# Nanobody swaps against a blue copper domain

A threonine sandwiched between a cysteine and a histidine marks this site on a blue (type 1) copper domain-containing protein from Sphingomonadales. The binder is a 116-residue nanobody, numbered sequentially rather than by an antibody scheme. All structures and binding outcomes here are computed, and none has been measured.

Target: MADAQVVEVELSNFDFTPSTIRLDADKAYALHIVNTASGGHDFTAPEFFAASRVAPEDVASVRDGQVELGGGQTATIHLVPSAGTFSLICTHTGHALLGMKGTIVVS

Starting nanobody: EVKLVESGGGLVQPGGSLRLSCAASGSISSFLLVGWYRQTPGKQRDLVADINFRGRTDYGDSVKGRFTISRDNTKNTVYLQMNSLKPEDTAVYYCYGMKNKDDEYWGQGTQVTVSS

The two are predicted to dock like this:
């Protein structure tokens, strides 16, 4: 984990930035998730997290494959992902329908 | 493919109650979001209520305190309890569900009419 590559993801009204997150399979990452909005957002990708080895110290931050962040909050999730293409949405009301969706591609 | 089928709509007097049901042909436990929107003629669909896969609920401002959403994963059904109905609640009510970013499902709608 000391060699983990940092991947930055911004949560805003109403986007993930970047909307396509590209990772290499079986490589260690520090997924740094930042909510820059004043309201709450989440990073919901249950299949991605289930296919990943999440560092034990970060498991509590990923509840049922979701990272919930209040306004201005951040989280860092250390993980090693498995290959696949995974859906990402925010489950806050109306956000996904407004376009708060993304894709995680692990190859 | 999942189908969503609404029921429980009808005609009710102001101040009355109705309970809408949305039955899924597949498992609703796989849905990240389920909920209700409504539409009156000539207007966009408005949020009524939704509930995410972890149980967090939210409501449109005009229905807060009067409507309650719930889900029963064992029956594959989403409910909307509507109390203290007003004429302004008259609309077609649509069930919707989202399994992932690309899989959105809408029911055909059920009419609710609130009139004396």
């Amino acid at each position: 984990m000391a060699d983990a590559q940092v991947v930055e993801v911004e949560l805003s009204n109403f986007d993930f930035t970047p909307s396509t997150i590209r990772l290499d399979a079986d490589k260690a990452y520090a997924l740094h998730i930042v909510n820059t909005a004043s309201g709450g957002h989440d990073f919901t990708a249950p299949e991605f997290f289930a296919a990943s080895r999440v560092a034990p110290e970060d498991v509590a931050s990923v509840r049922d494959g979701q990272v919930e962040l209040g306004g201005g909050q951040t989280a860092t999730i250390h993980l090693v992902p498995s290959a696949g293409t995974f859906s990402l949405i925010c489950t806050h009301t109306g956000h996904a329908l407004l376009g708060m969706k993304g894709t995680i591609v692990v190859s | 493919e999942v189908k969503l089928v609404e029921s429980g709509g009808g005609l009710v007097q102001p101040g009355g109650s109705l309970r809408l049901s949305c039955a899924a042909s597949g498992s609703i436990s796989s849905f990240l979001l389920v909920g209700w929107y409504r539409q009156t003629p000539g207007k966009q669909r408005d949020l009524v209520a939704d509930i995410n896969f972890r149980g967090r609920t939210d409501y449109g401002d005009s229905v807060k305190g009067r409507f309650t959403i719930s889900r029963d994963n064992t029956k594959n059904t989403v409910y909307l309890q509507m109390n203290s109905l007003k004429p302004e609640d008259t609309a077609v009510y649509y069930c919707y569900g989202m399994k992932n970013k690309d899989d959105e499902y809408w029911g055909q709608g059920t009419q609710v009419t609130v009139s004396s």

That threonine is the target's Thr91, in a loop with His92 and Thr93. The nanobody's CDR2 meets this loop and a charged patch including Asp42, Arg63, Asp64 and Glu68. CDR3 lies against the strands carrying the target's Ser87, Ile89 and Lys101, and against its helical Leu97. Each design is compared with the parent sequence, meaning the best one so far.

## Asn100Gln

Predicted binding after Asn100Gln is far worse than the parent's. In CDR3, Asn100 rests against the target's Ser87. Glutamine keeps the amide but leaves no reliable pose, so its extra length may not fit.

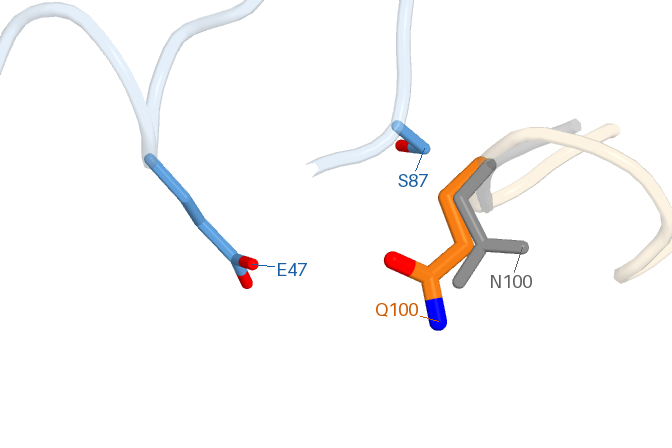
Asn100Gln near Glu47 and Ser87, with the old side chain gray, the new one orange and target residues blue. In every panel, a dashed line is a polar contact in that particular model; some don't hold up in repeat predictions, and the text doesn't count them.

## Lys101Asp

Lys101Asp makes for a worse binder in the model. The binder's Lys101 forms backbone hydrogen bonds with the target's Ser87 and Lys101 and lies along target residues 101 to 103. Aspartate cannot be placed confidently, perhaps because it is too short to cover that strand.

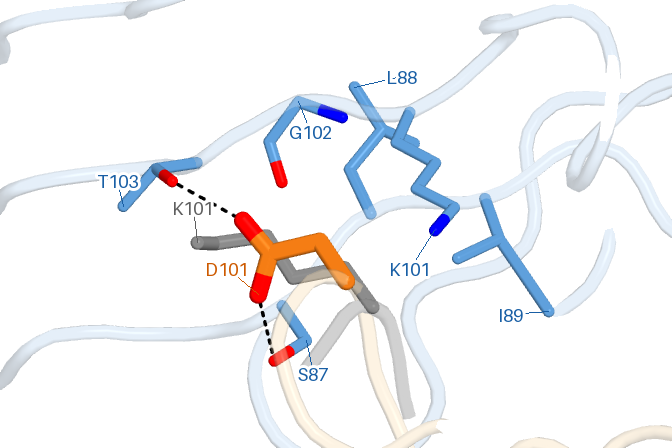
Lys101Asp beside the target's Ser87, Lys101 and Thr103.

## Leu33Phe

Leu33Phe is expected to impair binding. CDR1's Leu33 sits against the target's Thr91. With phenylalanine the pose becomes uncertain, suggesting little room for a ring.

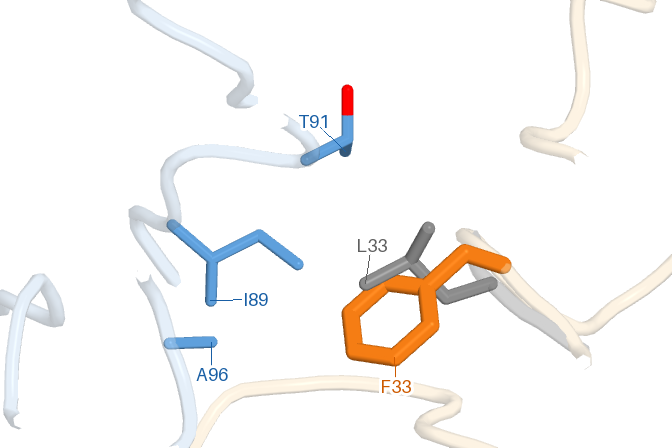
Leu33Phe near the target's Ile89, Thr91 and Ala96.

## Asp58Tyr

After Asp58Tyr, computed binding is about level, so the parent stays. CDR2's Asp58 touches and hydrogen bonds to the target's Thr93. Tyrosine keeps only the touch, and the binder's Asn52 stops packing on Thr91. The lost hydrogen bond looks dispensable.

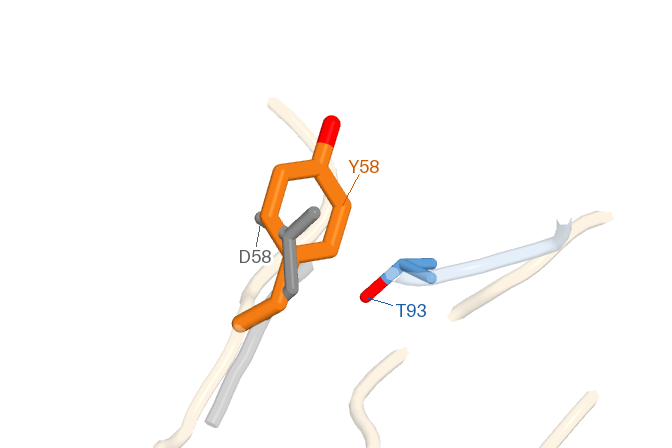
Asp58Tyr beside the target's Thr93.

## Leu32Phe

Leu32Phe gives a much poorer predicted binder. Leu32, in CDR1, nestles against the target's Thr44, Pro46 and Ile89. Phenylalanine is also hydrophobic, yet yields no dependable pose, so shape probably matters here.

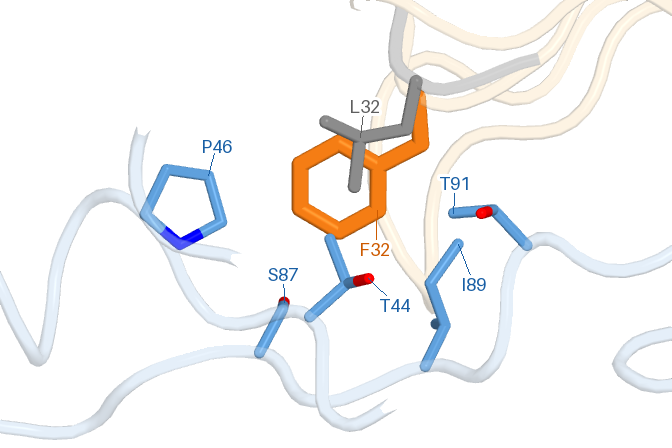
Leu32Phe near the target's Thr44, Pro46 and Ile89.

## Arg54Trp

Arg54Trp sharply weakens modelled binding. Although close to the target's like-charged Arg63, CDR2's Arg54 forms a salt bridge with Asp64 and a hydrogen bond with Gln66. Tryptophan cannot supply that salt bridge, which may be why no convincing complex emerges.

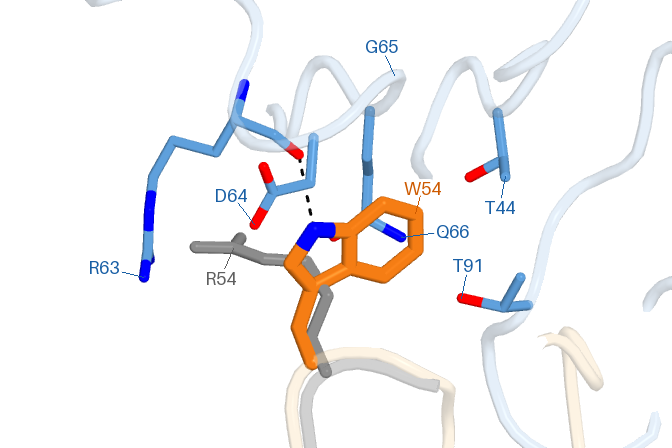
Arg54Trp by the target's Arg63, Asp64 and Gln66.

## Glu104Tyr

Binding after Glu104Tyr is predicted to fall far below the parent's. CDR3's Glu104 forms a salt bridge with the target's Lys101. Neutral tyrosine leaves the pose unresolved, hinting that the charge pair matters.

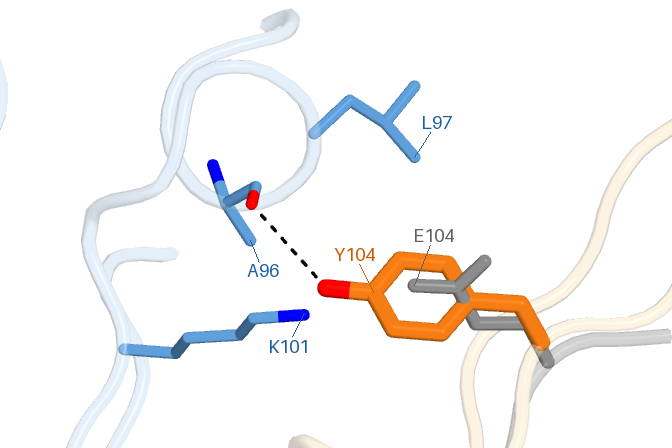
Glu104Tyr near the target's Ala96, Leu97 and Lys101.

## Asn100Leu

Asn100Leu makes for a far worse computed binder. Leucine puts a similarly sized but nonpolar group in place of the amide by the target's Ser87, and no trustworthy pose results. Together with glutamine, this suggests that both length and polarity count.

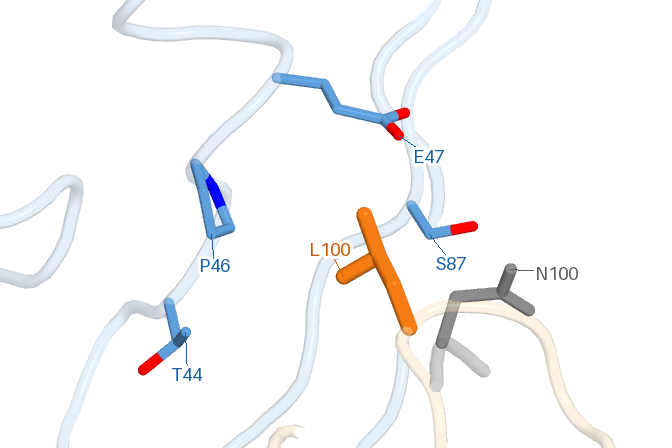
Asn100Leu near the target's Pro46, Glu47 and Ser87.

## Asp58Val

Asp58Val reduces predicted binding, and the model settles on no clear pose. Valine cannot make aspartate's hydrogen bond to the target's Thr93, but tyrosine lost that without penalty. Branching next to the backbone is a likelier problem.

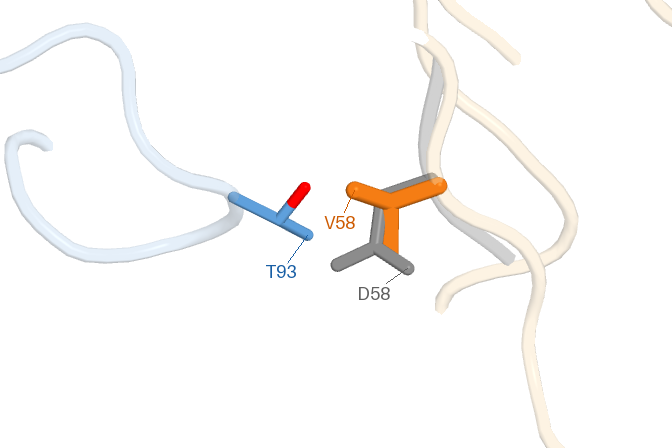
Asp58Val beside the target's Thr93.

## Phe53Thr

With Phe53Thr, expected binding is far worse than the parent's. CDR2's Phe53 spreads over the target's Thr44, Pro46, Asp64 and Gln66. Threonine gives no credible pose, plausibly because a short, branched side chain cannot stand in for a flat ring.

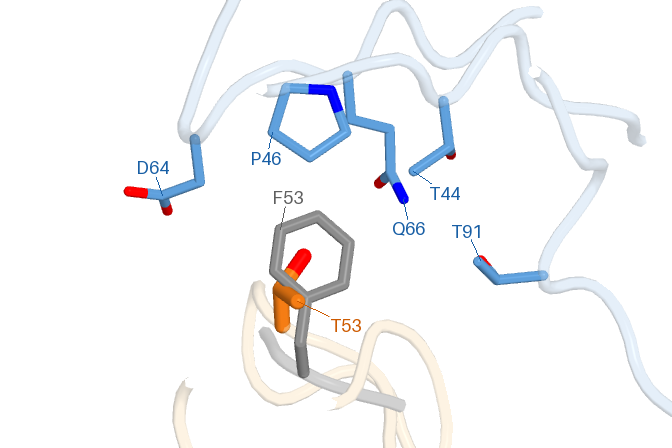
Phe53Thr near the target's Thr44, Pro46, Asp64 and Gln66.

## Phe53His

Phe53His makes for a better predicted binder and joins the parent sequence. Histidine gives up the packing on the target's Thr44 and Pro46, stays against Gln66 and hydrogen bonds to the Asp64 backbone. The binder's Lys101 also gains packing on Ser87. A polar ring seems to suit this polar edge.

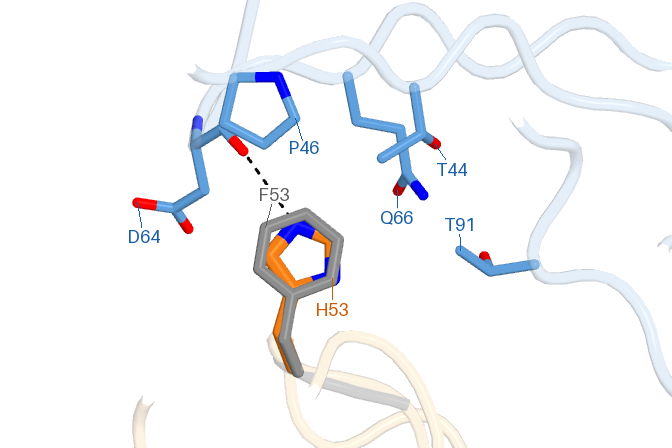
Phe53His near the target's Thr44, Pro46, Asp64 and Gln66.

## Asn100Ala

Asn100Ala impairs modelled binding. In this parent, asparagine only grazes the target's Ser87 and Ile89, as does alanine. Next door, the binder's Lys101 loses its backbone hydrogen bond to the target's Lys101 and trades packing on Thr103 for a hydrogen bond. The binder's Asp102 gains a salt bridge with the target's Lys101. Asn100 may therefore serve mainly to shape CDR3.

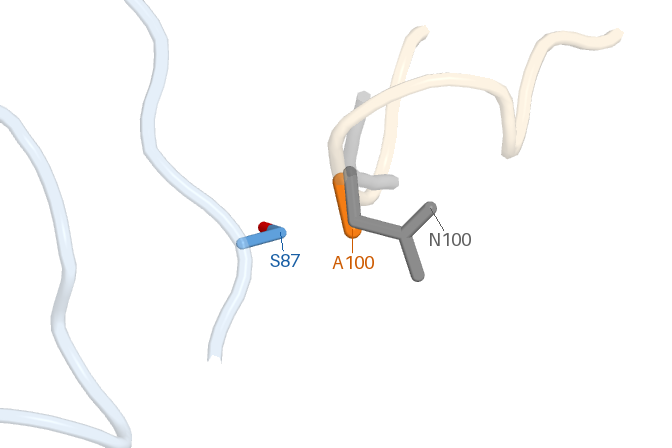
Asn100Ala beside the target's Ser87.

## Leu33Asn

Predicted binding after Leu33Asn is far better, and the swap is carried forward alongside His53. Asparagine keeps leucine's contact with the target's Thr91 and adds a hydrogen bond to its backbone. A compact amide apparently satisfies a polar group that neither leucine nor phenylalanine can.

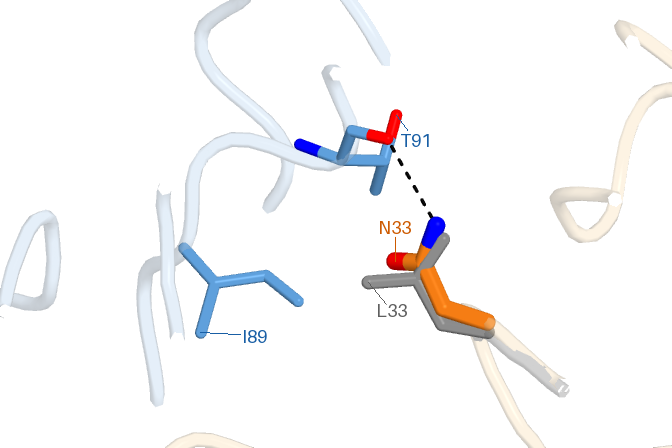
Leu33Asn near the target's Ile89 and Thr91.

## Glu104Tyr with Asn33 and His53

On this parent, Glu104Tyr again makes a much worse binder in the model. Tyrosine exchanges the salt bridge with the target's Lys101 for packing on Leu97. Meanwhile, the binder's Tyr37 loses contact with Leu97, its Met98 with the target's Lys101, and its own Lys101 with Thr103. The new packing seems a poor trade.

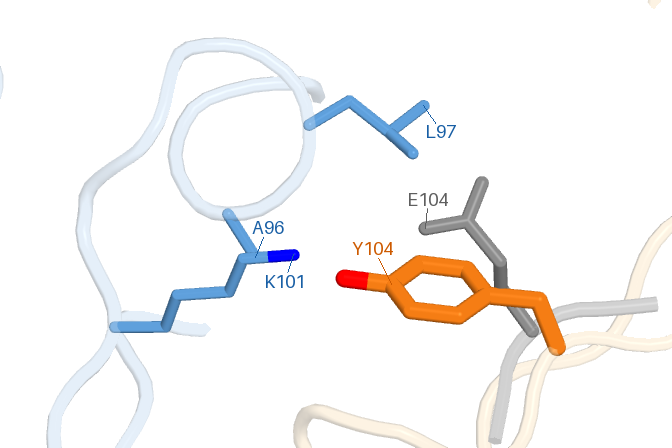
Glu104Tyr near the target's Ala96, Leu97 and Lys101.

## Asp58Gly

Asp58Gly improves computed binding and enters the parent sequence. Glycine drops the hydrogen bond and hardly reaches the target's Thr93, but the binder's Asn52 gains packing on Thr91 and its Asn100 on Ser87. Removing the side chain may let the nanobody settle better, though the contacts do not establish why.

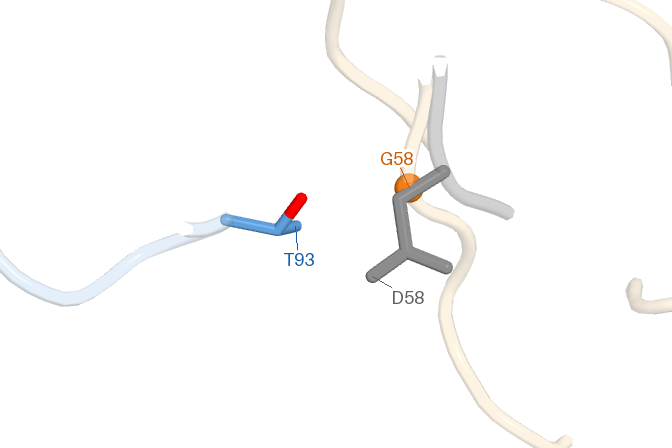
Asp58Gly beside the target's Thr93.

## Asn52Leu

After Asn52Leu, predicted binding is far weaker than the parent's. CDR2's Asn52 both touches and hydrogen bonds to the target's Thr91. Leucine has no polar group to offer, a likely reason its pose is unreliable.

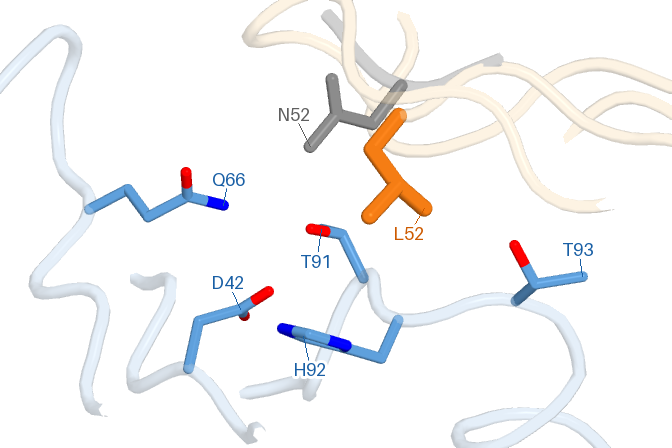
Asn52Leu, laid onto the earlier design's pose, near the target's Thr91, His92 and Thr93.

## Tyr96Phe

Tyr96Phe makes for an essentially unchanged binder in the model, and the parent keeps tyrosine. Either ring at this CDR3 position leans on the target's Leu97, so the hydroxyl appears to add little.

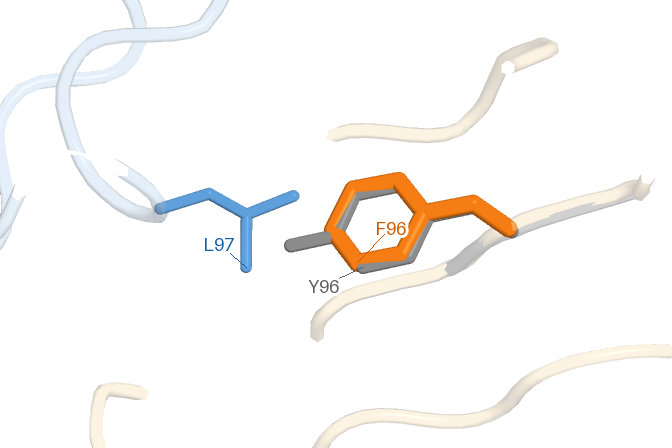
Tyr96Phe beside the target's Leu97.

## Lys101Gln

Lys101Gln lowers expected binding. Glutamine still touches the target's Ser87 and Lys101, keeps the backbone hydrogen bond to the latter and adds a hydrogen bond to Thr103. However, it loses the backbone bond to Ser87 and the packing on Gly102 and Thr103. As with aspartate, lysine's reach or charge may be what is missing.

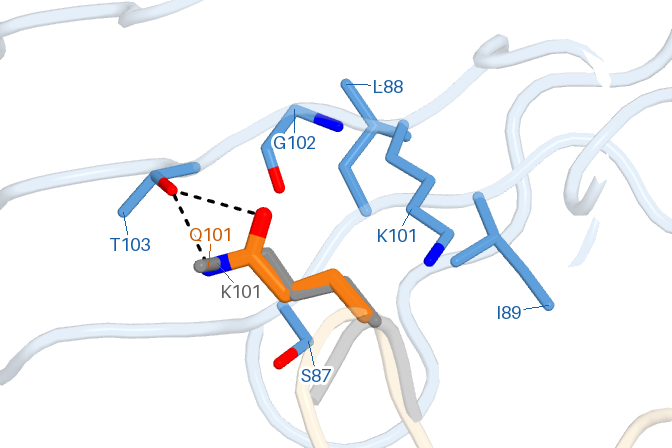
Lys101Gln beside the target's Ser87, Lys101, Gly102 and Thr103.

## His53Ile

With His53Ile, modelled binding is far worse than the parent's. Isoleucine loses the hydrogen bond to the target's Asp64 backbone and only brushes Gln66. The binder's Arg54 gains hydrogen bonds to Gln66 and to the Arg63 and Gln66 backbones, apparently without compensating. Like threonine, isoleucine is branched and lacks a ring.

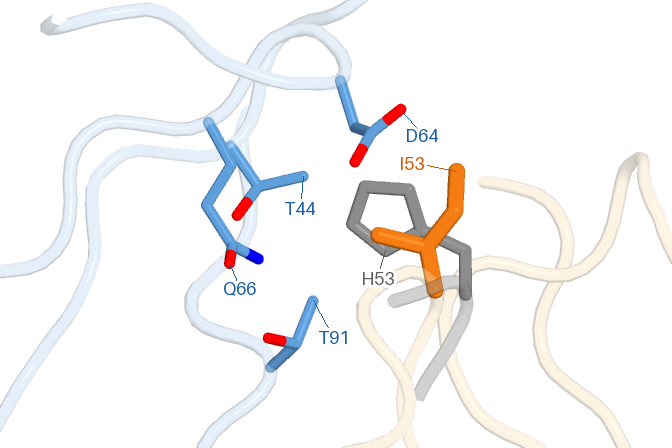
His53Ile near the target's Asp64 and Gln66.

## What this target wants

The best design is Leu33Asn/Phe53His/Asp58Gly, predicted to bind far better than the start, with a confidently modelled interface.

Final nanobody: EVKLVESGGGLVQPGGSLRLSCAASGSISSFLNVGWYRQTPGKQRDLVADINHRGRTGYGDSVKGRFTISRDNTKNTVYLQMNSLKPEDTAVYYCYGMKNKDDEYWGQGTQVTVSS

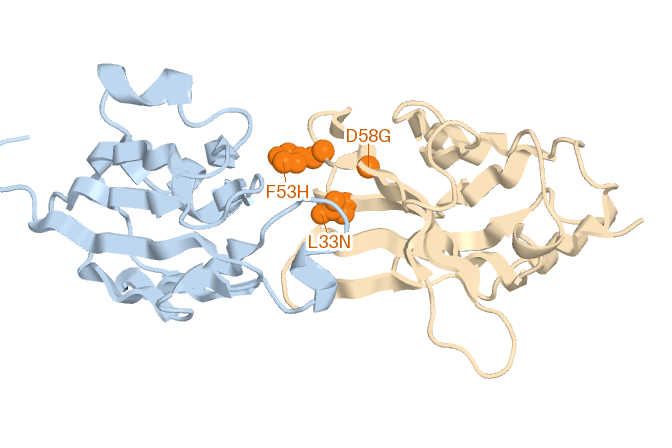
The final complex, with the target pale blue, the binder pale orange and side chains that differ from the start as orange spheres.

Around the target's Thr91, the predictions favor compact hydrogen-bonding side chains: asparagine at binder positions 33 and 52. Beside Asp64 and Gln66, they favor a ring at 53, preferably histidine, with Arg54 pairing with Asp64. Position 58 does best as glycine. The binder's Asp50 bonds to Thr93 and its Arg56 pairs with Asp42 and Glu68, although neither is tested.

In CDR3, the predictions favor Asn100, Lys101 along the target's strand, and Glu104 opposite the target's Lys101. Hydrophobic contact comes from the binder's Leu32 on Pro46 and Ile89, and from its Tyr37, Met98, Trp106 and either tested ring at 96 around Leu97.

They disfavor bulky aromatics at binder positions 32, 33, 54 and 104, side chains branched next to the backbone at 53 and 58, and leucine in place of the asparagines at 33, 52 and 100.